Engineer: The target is a DUF7344 domain-containing protein from Halobacteriales: MGRNHHEALEPAPDATSTAETDELFAVLSDSNRRFVLSHLAQRETPPALDPLAGALAEWNDDLTREDARIALHHVHLPKLGDAGLVEYDETVRLTDDAADSLDLVEDV

The starting design is an antibody Fv: VH: QVQLVQSGAEVKKPGASVKVSCKASGYTFTSYDINWVRQATGQGLEWMGWMNPKLDVPGYAQKFQGRVTMTRNTSISTAYMELSSLRSEDTAVYYCARILDRYTGFRYNGMAVWGQGTTVTVSS VL: QSVLTQPPSVSAAPGQKVTISCSGSSSNIGSYSVYWYQQLPGTAPKLLIYSNDERESGIPDRFSGSKSGTSATLGITGLQTGDEADYYCGTYEQSEPQDFVFGGGTKLTVL

Computed backbone of the complex, before any changes:
Amino acid sequence: MGRNHHEALEPAPDATSTAETDELFAVLSDSNRRFVLSHLAQRETPPALDPLAGALAEWNDDLTREDARIALHHVHLPKLGDAGLVEYDETVRLTDDAADSLDLVEDV
Amino acid sequence: QVQLVQSGAEVKKPGASVKVSCKASGYTFTSYDINWVRQATGQGLEWMGWMNPKLDVPGYAQKFQGRVTMTRNTSISTAYMELSSLRSEDTAVYYCARILDRYTGFRYNGMAVWGQGTTVTVSS
Amino acid sequence: QSVLTQPPSVSAAPGQKVTISCSGSSSNIGSYSVYWYQQLPGTAPKLLIYSNDERESGIPDRFSGSKSGTSATLGITGLQTGDEADYYCGTYEQSEPQDFVFGGGTKLTVL
């Protein structure tokens, strides 16, 4: 019984690689992150962390506001930021390219 | 042309549930949120919530939290709104509506395309 | 009752002008864009004005919107009998999660 070999083939010269698409799909696998993106798309002004945590906790019955705030700050916003979907400093905002990036993945 | 076509009228008894469908055509269904709005006879418009069909995420008005479920089937470009534990006060016309722009960043430009409405009557 | 207050009715003769007010608070109109909808008898609502003062495609320029502080106004000039309808303002409410809210509606009668 032999080992499986990893075959690395370069993606087509298109703008998007398989690795980038896989990263986006992994980030979108969590319903809390999908809620955050959808919620941010509805707002006219970027929320601060605490109002965003309140919205998430209202949406997800399994989270308290404080649990939501901790998860957003330490897990969800960093993952969304690393995927290029949000920017976070004082407030949380969608990036200009977020909609185009989301078009690259299959419907959830 | 962009079009939303809703399912037909429903008559229900108190305590039942109703599920209204909204079939979209003429645009990329998953690129735009669908909102649900109702209107009781002789009354104003009441917003019920939104549905992001790309991400399969609903957001519900606080009044309806716990009684409403918004879903979609992207393979047939159809959104659904289900309201449970019906009361006579839920008698209304129910509308689906698509937002103006698919990408809003931090705003979208209203409910631009409306379905024809679905009358739901709840009577004992 | 709606958190956005509109007069229940307004009326004017053909060719005249009317304004329809929408009064809210800092938690809605004061913070967010206002939208206006027309509902002709027996039909679904139709978007007239978005982003306070932008007309939707196909809406004639005799319809106008404005916002000042916590109040918004829909103006209709050159009234026609076909303008007889219910008119609703709408905006977001500063809440968690954020709700959209409509005004109570204004019935326009063209006499």

How does it sit?

Analyst: Every structure and binding outcome here comes from computation rather than experiment. H: and L: mark the heavy and light chains, target residues have no prefix, and numbering is sequential along each chain.

CDR-H2 lies along the target helix spanning R34 to Q42 and also reaches D107. CDR-H3 meets the helix around D100 and the loop around E44, which CDR-L1 also touches. CDR-L3 rests against P51 and E58.

Engineer: What does the swap L:E96L do?

Analyst: Predicted binding is about the same, so the start remains the current lead. The glutamate packs against P51 and forms a salt bridge with R65, whereas leucine only grazes R65. H:F106 also loses some contacts. The salt bridge appears dispensable.

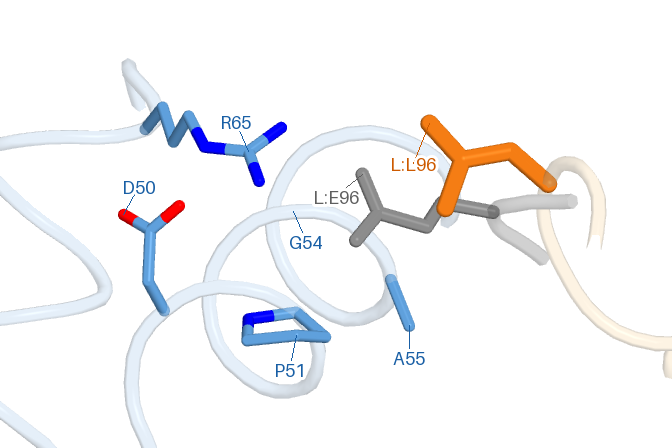
L:E96L near P51 and R65, with the old side chain gray, the new one orange and target residues blue. Dashes in these pictures mark polar contacts in a single prediction; some don't hold up in repeat predictions, and the text doesn't count them.

Engineer: And H:P58V with L:Y32K?

Analyst: That design is a far poorer predicted binder. In the lead, the H:P58 backbone hydrogen-bonds to W59 and L:Y32 lies against E44. The variant has no reliable pose, so its contacts are unknown, and neither swap can be singled out.

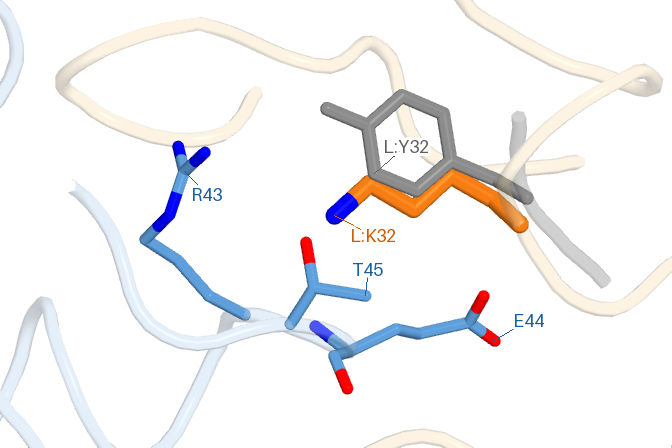
L:Y32K near R43, E44 and T45, laid onto the earlier pose.

Engineer: What about H:K54M?

Analyst: It makes a poorer predicted binder. This CDR-H2 lysine forms a salt bridge with D107 and hydrogen-bonds to the V105 backbone. The new pose is uncertain, but methionine's side chain can do neither, which probably explains the drop.

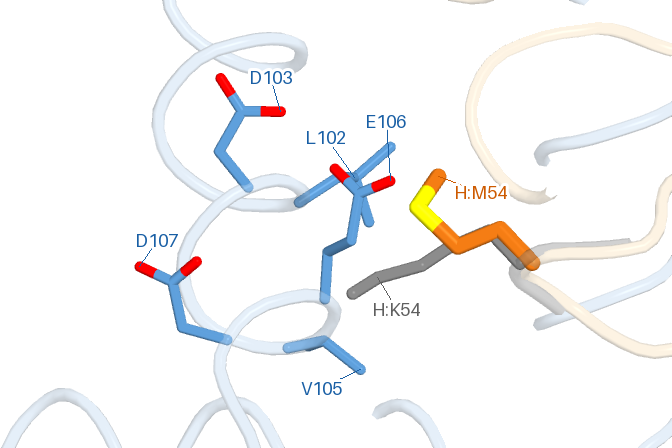
H:K54M beside V105 and D107.

Engineer: How does H:Y103D with L:P97L fare?

Analyst: The pair gives a much poorer predicted binder, with no dependable placement. H:Y103 originally touches A99, and L:P97 touches E58. An added acid may suit the neighborhood of D96 and D97 badly, or losing proline may reshape CDR-L3.

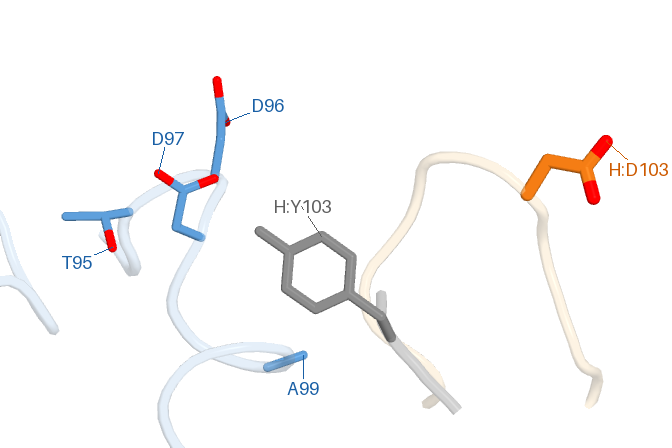
H:Y103D near D96, D97 and A99, laid onto the earlier pose.

Engineer: Suppose we combine H:V57S and H:R102K.

Analyst: Predicted binding is far poorer. H:V57 nestles among R34, F35, S38 and W59, while H:R102 forms salt bridges with D100 and D103. Serine offers less nonpolar surface, and lysine lacks arginine's forked tip. Either could matter, and no clear pose emerges.

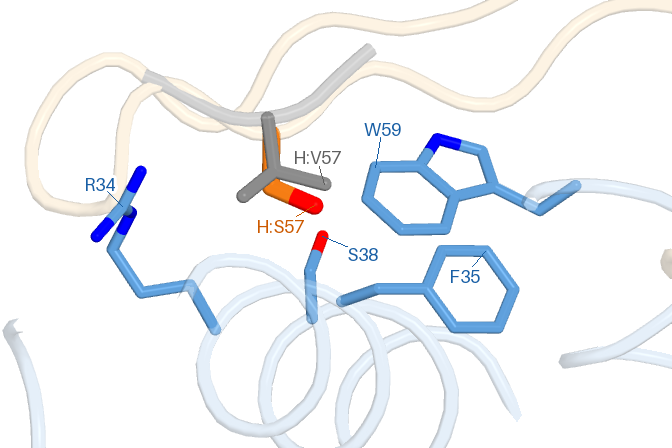
H:V57S among R34, F35, S38 and W59.

Engineer: What happens with H:N52D plus H:F106D?

Analyst: This is a much poorer predicted binder. In the lead, H:N52 hydrogen-bonds to S38, and H:F106 covers a patch including L40, E44 and L94. The new pose is unresolved, though extra negative charge plausibly works against binding an acidic target.

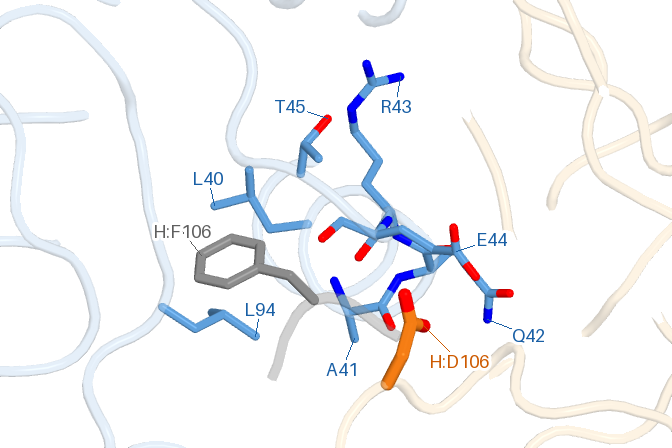
H:F106D near L40, E44 and L94, laid onto the earlier pose.

Engineer: And H:F106G with L:S33H?

Analyst: That is a better predicted binder, and it becomes the current lead. Glycine gives up the ring's packing and only brushes R43 and E44. Histidine keeps the backbone hydrogen bond to E44 and replaces serine's side-chain bond with packing. Elsewhere, L:E96 gains contact with A55, and H:R107 loses its backbone bond to R43. These contacts don't readily explain the gain, and the credit belongs to the pair.

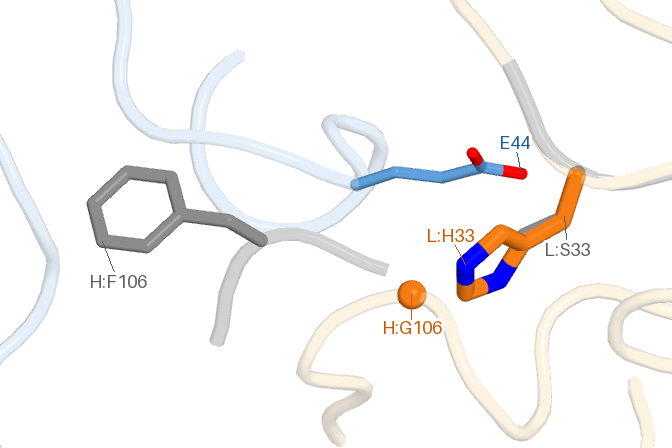
H:F106G and L:S33H near E44, with the old binder laid onto the new pose.

Engineer: From that lead, what does H:L55N do?

Analyst: It yields a far poorer predicted binder, whose placement is uncertain. This CDR-H2 leucine sits against L28, R34 and L37. Asparagine is similar in size but polar, so it probably suits that largely nonpolar patch badly.

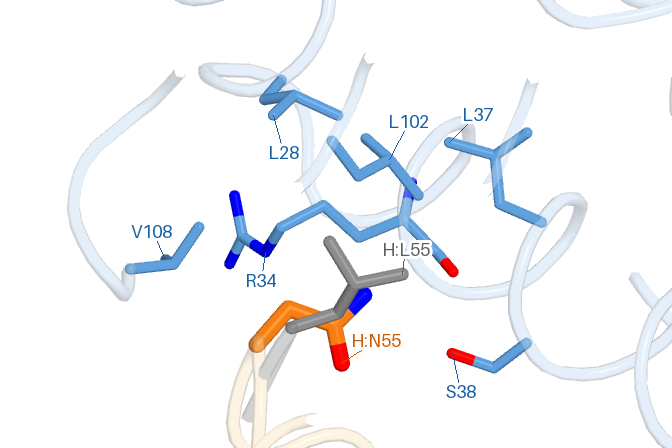
H:L55N near L28, R34 and L37, laid onto the earlier pose.

Engineer: How about H:Y103L with L:H33N?

Analyst: Predicted binding is much poorer. In the lead, the tyrosine contacts A41 and A99, and the histidine lies against E44. Both rings are removed, but without a trustworthy pose the cause stays open.

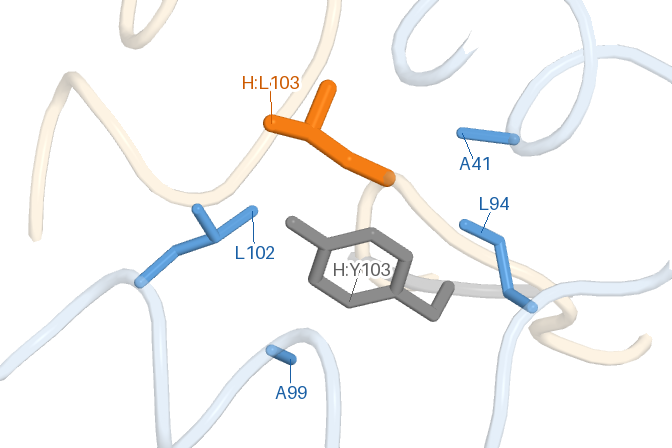
H:Y103L near A41 and A99, laid onto the earlier pose.

Engineer: And H:V57L?

Analyst: A far poorer predicted binder results, with no settled pose. Leucine is also nonpolar, so shape is the likely problem: the space among R34, F35, S38 and W59 may fit compact valine but not a longer side chain.

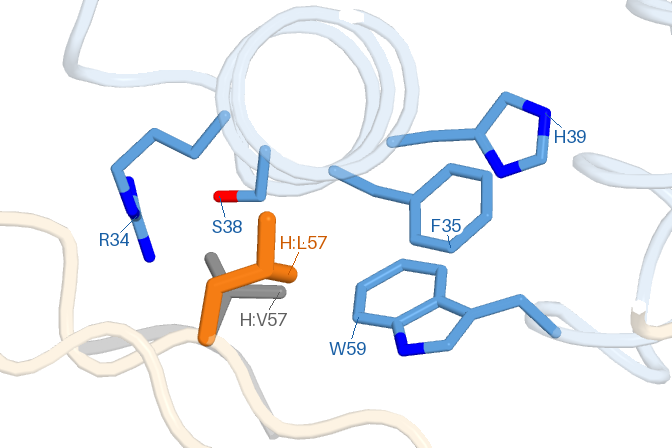
H:V57L near F35, S38 and W59, laid onto the earlier pose.

Engineer: What comes of H:D33F?

Analyst: It is a far better predicted binder and takes over as the current lead. The CDR-H1 aspartate hydrogen-bonds to Q42, whereas phenylalanine spreads across S38, A41 and Q42. Covering that helix face seems worth more than the polar bond. L:E96 meanwhile loses contact with A55.

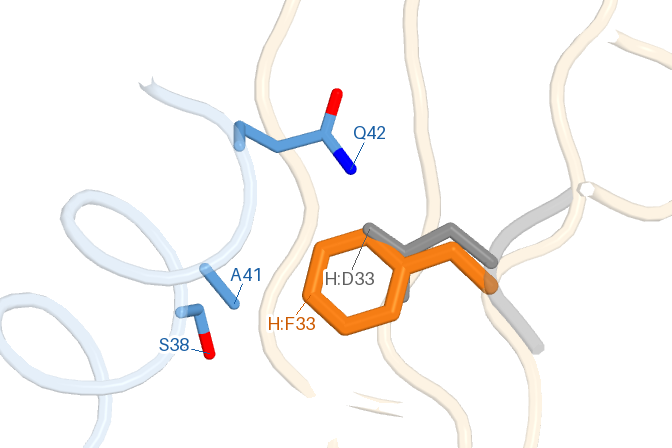
H:D33F beside S38, A41 and Q42.

Engineer: What about H:W50Y?

Analyst: The design is a much poorer predicted binder. This CDR-H2 tryptophan rests on S38 and Q42. Tyrosine's smaller ring may cover them less well, though the variant cannot be placed reliably.

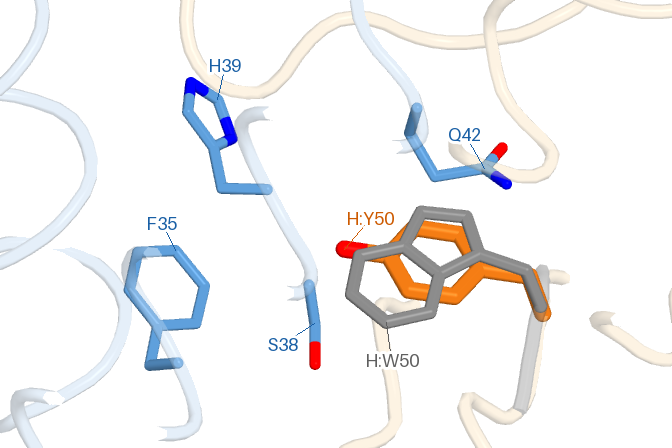
H:W50Y near S38 and Q42, laid onto the earlier pose.

Engineer: And H:R102P?

Analyst: Predicted binding is far poorer, and the pose is unclear. Proline cannot replace arginine's salt bridges to D100 and D103, and it may also distort CDR-H3.

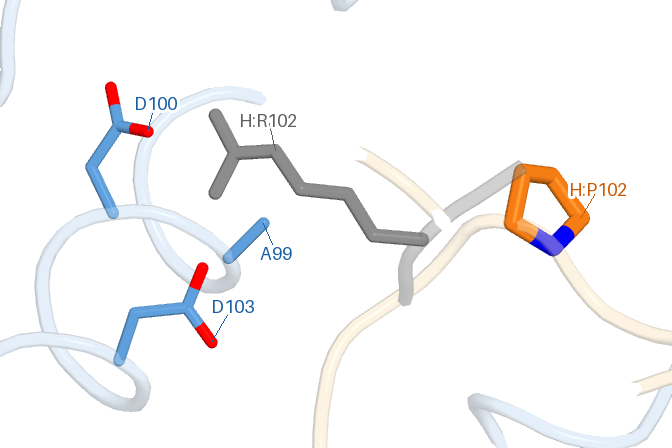
H:R102P near D100 and D103.

Engineer: How does H:Y103A with L:H33S compare?

Analyst: It is a comparable predicted binder, so the lead stays. Tyrosine touches A41, A99 and L102, while alanine makes no lasting contact. Serine keeps the backbone bond to E44 and trades histidine's packing for a hydrogen bond. The tyrosine ring seems dispensable here, unless serine compensates for its loss.

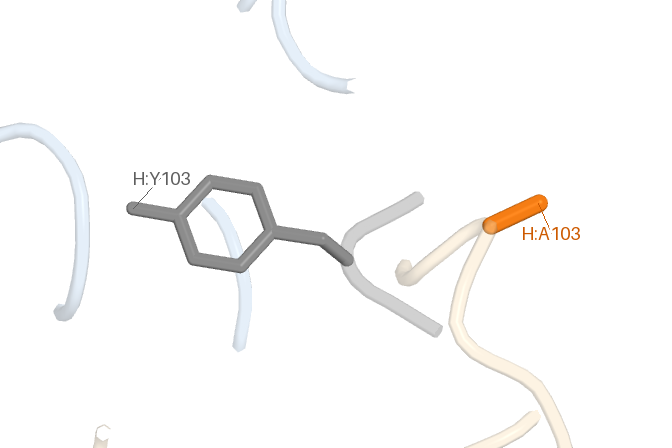
H:Y103A, with the old binder laid onto the new pose and no target residue close enough to draw.

Engineer: What does H:N52L do?

Analyst: It makes a much poorer predicted binder. Asparagine hydrogen-bonds to S38 and packs against it, whereas leucine holds no steady contact. H:F33 and H:W50 also lose S38, although H:L55 gains it, and H:K54 loses its backbone bond to V108. Asparagine may therefore help seat its neighbors.

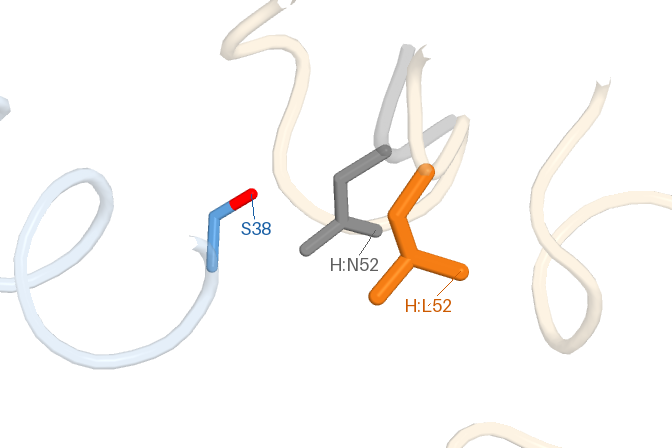
H:N52L beside S38.

Engineer: And H:F33N?

Analyst: That gives a far poorer predicted binder. Packing across S38, A41 and Q42 shrinks to a glancing touch on Q42. Both aspartate and asparagine trail phenylalanine, suggesting that this site favors a broad nonpolar surface.

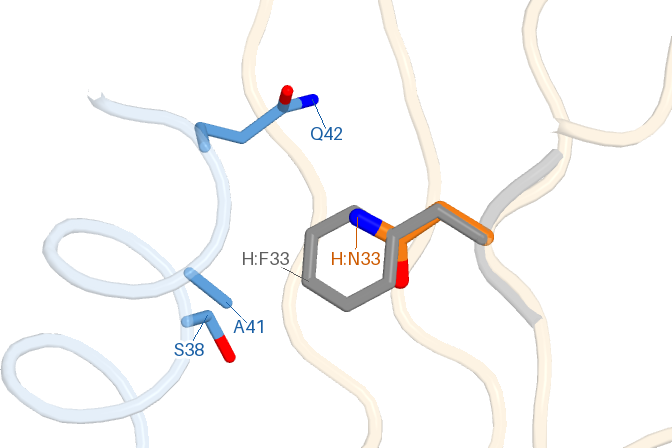
H:F33N beside S38, A41 and Q42.

Engineer: What about H:Y103N with H:G106F?

Analyst: The result is a much poorer predicted binder, without a dependable pose. In the lead, H:Y103 contacts A41, A99 and L102, and H:G106 makes a backbone-to-backbone hydrogen bond with A41. Phenylalanine might crowd that close approach, but its effect cannot be separated from asparagine's.

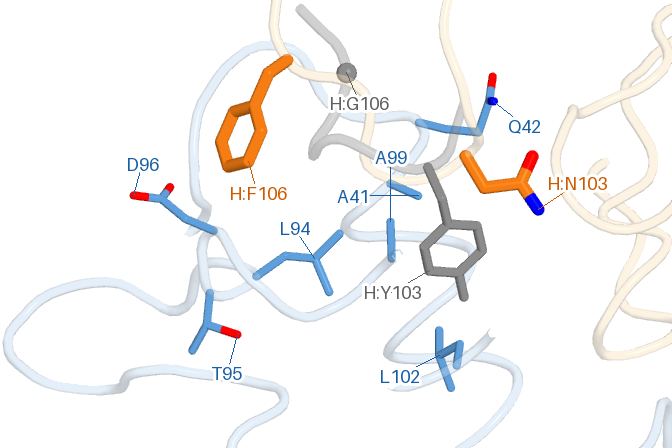
H:G106F and H:Y103N near A41, A99 and L102, laid onto the earlier pose.

Engineer: Which design is best overall?

Analyst: The one carrying H:D33F, H:F106G and L:S33H. It is a far better predicted binder than the start, with a confidently modelled interface: VH: QVQLVQSGAEVKKPGASVKVSCKASGYTFTSYFINWVRQATGQGLEWMGWMNPKLDVPGYAQKFQGRVTMTRNTSISTAYMELSSLRSEDTAVYYCARILDRYTGGRYNGMAVWGQGTTVTVSS VL: QSVLTQPPSVSAAPGQKVTISCSGSSSNIGSYHVYWYQQLPGTAPKLLIYSNDERESGIPDRFSGSKSGTSATLGITGLQTGDEADYYCGTYEQSEPQDFVFGGGTKLTVL

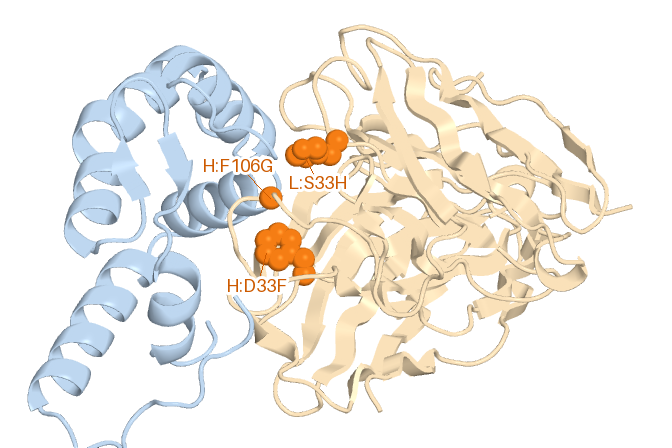
The final complex, with the target pale blue, the binder pale orange and side chains that differ from the start as orange spheres.

Engineer: So what does this target want from a binder?

Analyst: The predictions favor close packing along the helix from R34 to Q42: phenylalanine at H:33, tryptophan at H:50, leucine at H:55 and compact valine at H:57, with asparagine at H:52 bonding to S38. They also favor positive side chains facing the target's acids, H:K54 at D107 and H:R102 at D100 and D103. Glycine at H:106 and histidine at L:33 are favored as a pair.

L:96 tolerates leucine, and H:103 tolerates alanine alongside serine at L:33, though other paired swaps there fare badly. The predictions argue against small polar residues at H:33 or H:55, a smaller ring at H:50, leucine at H:52 or H:57, and removing the charge at H:54 or H:102.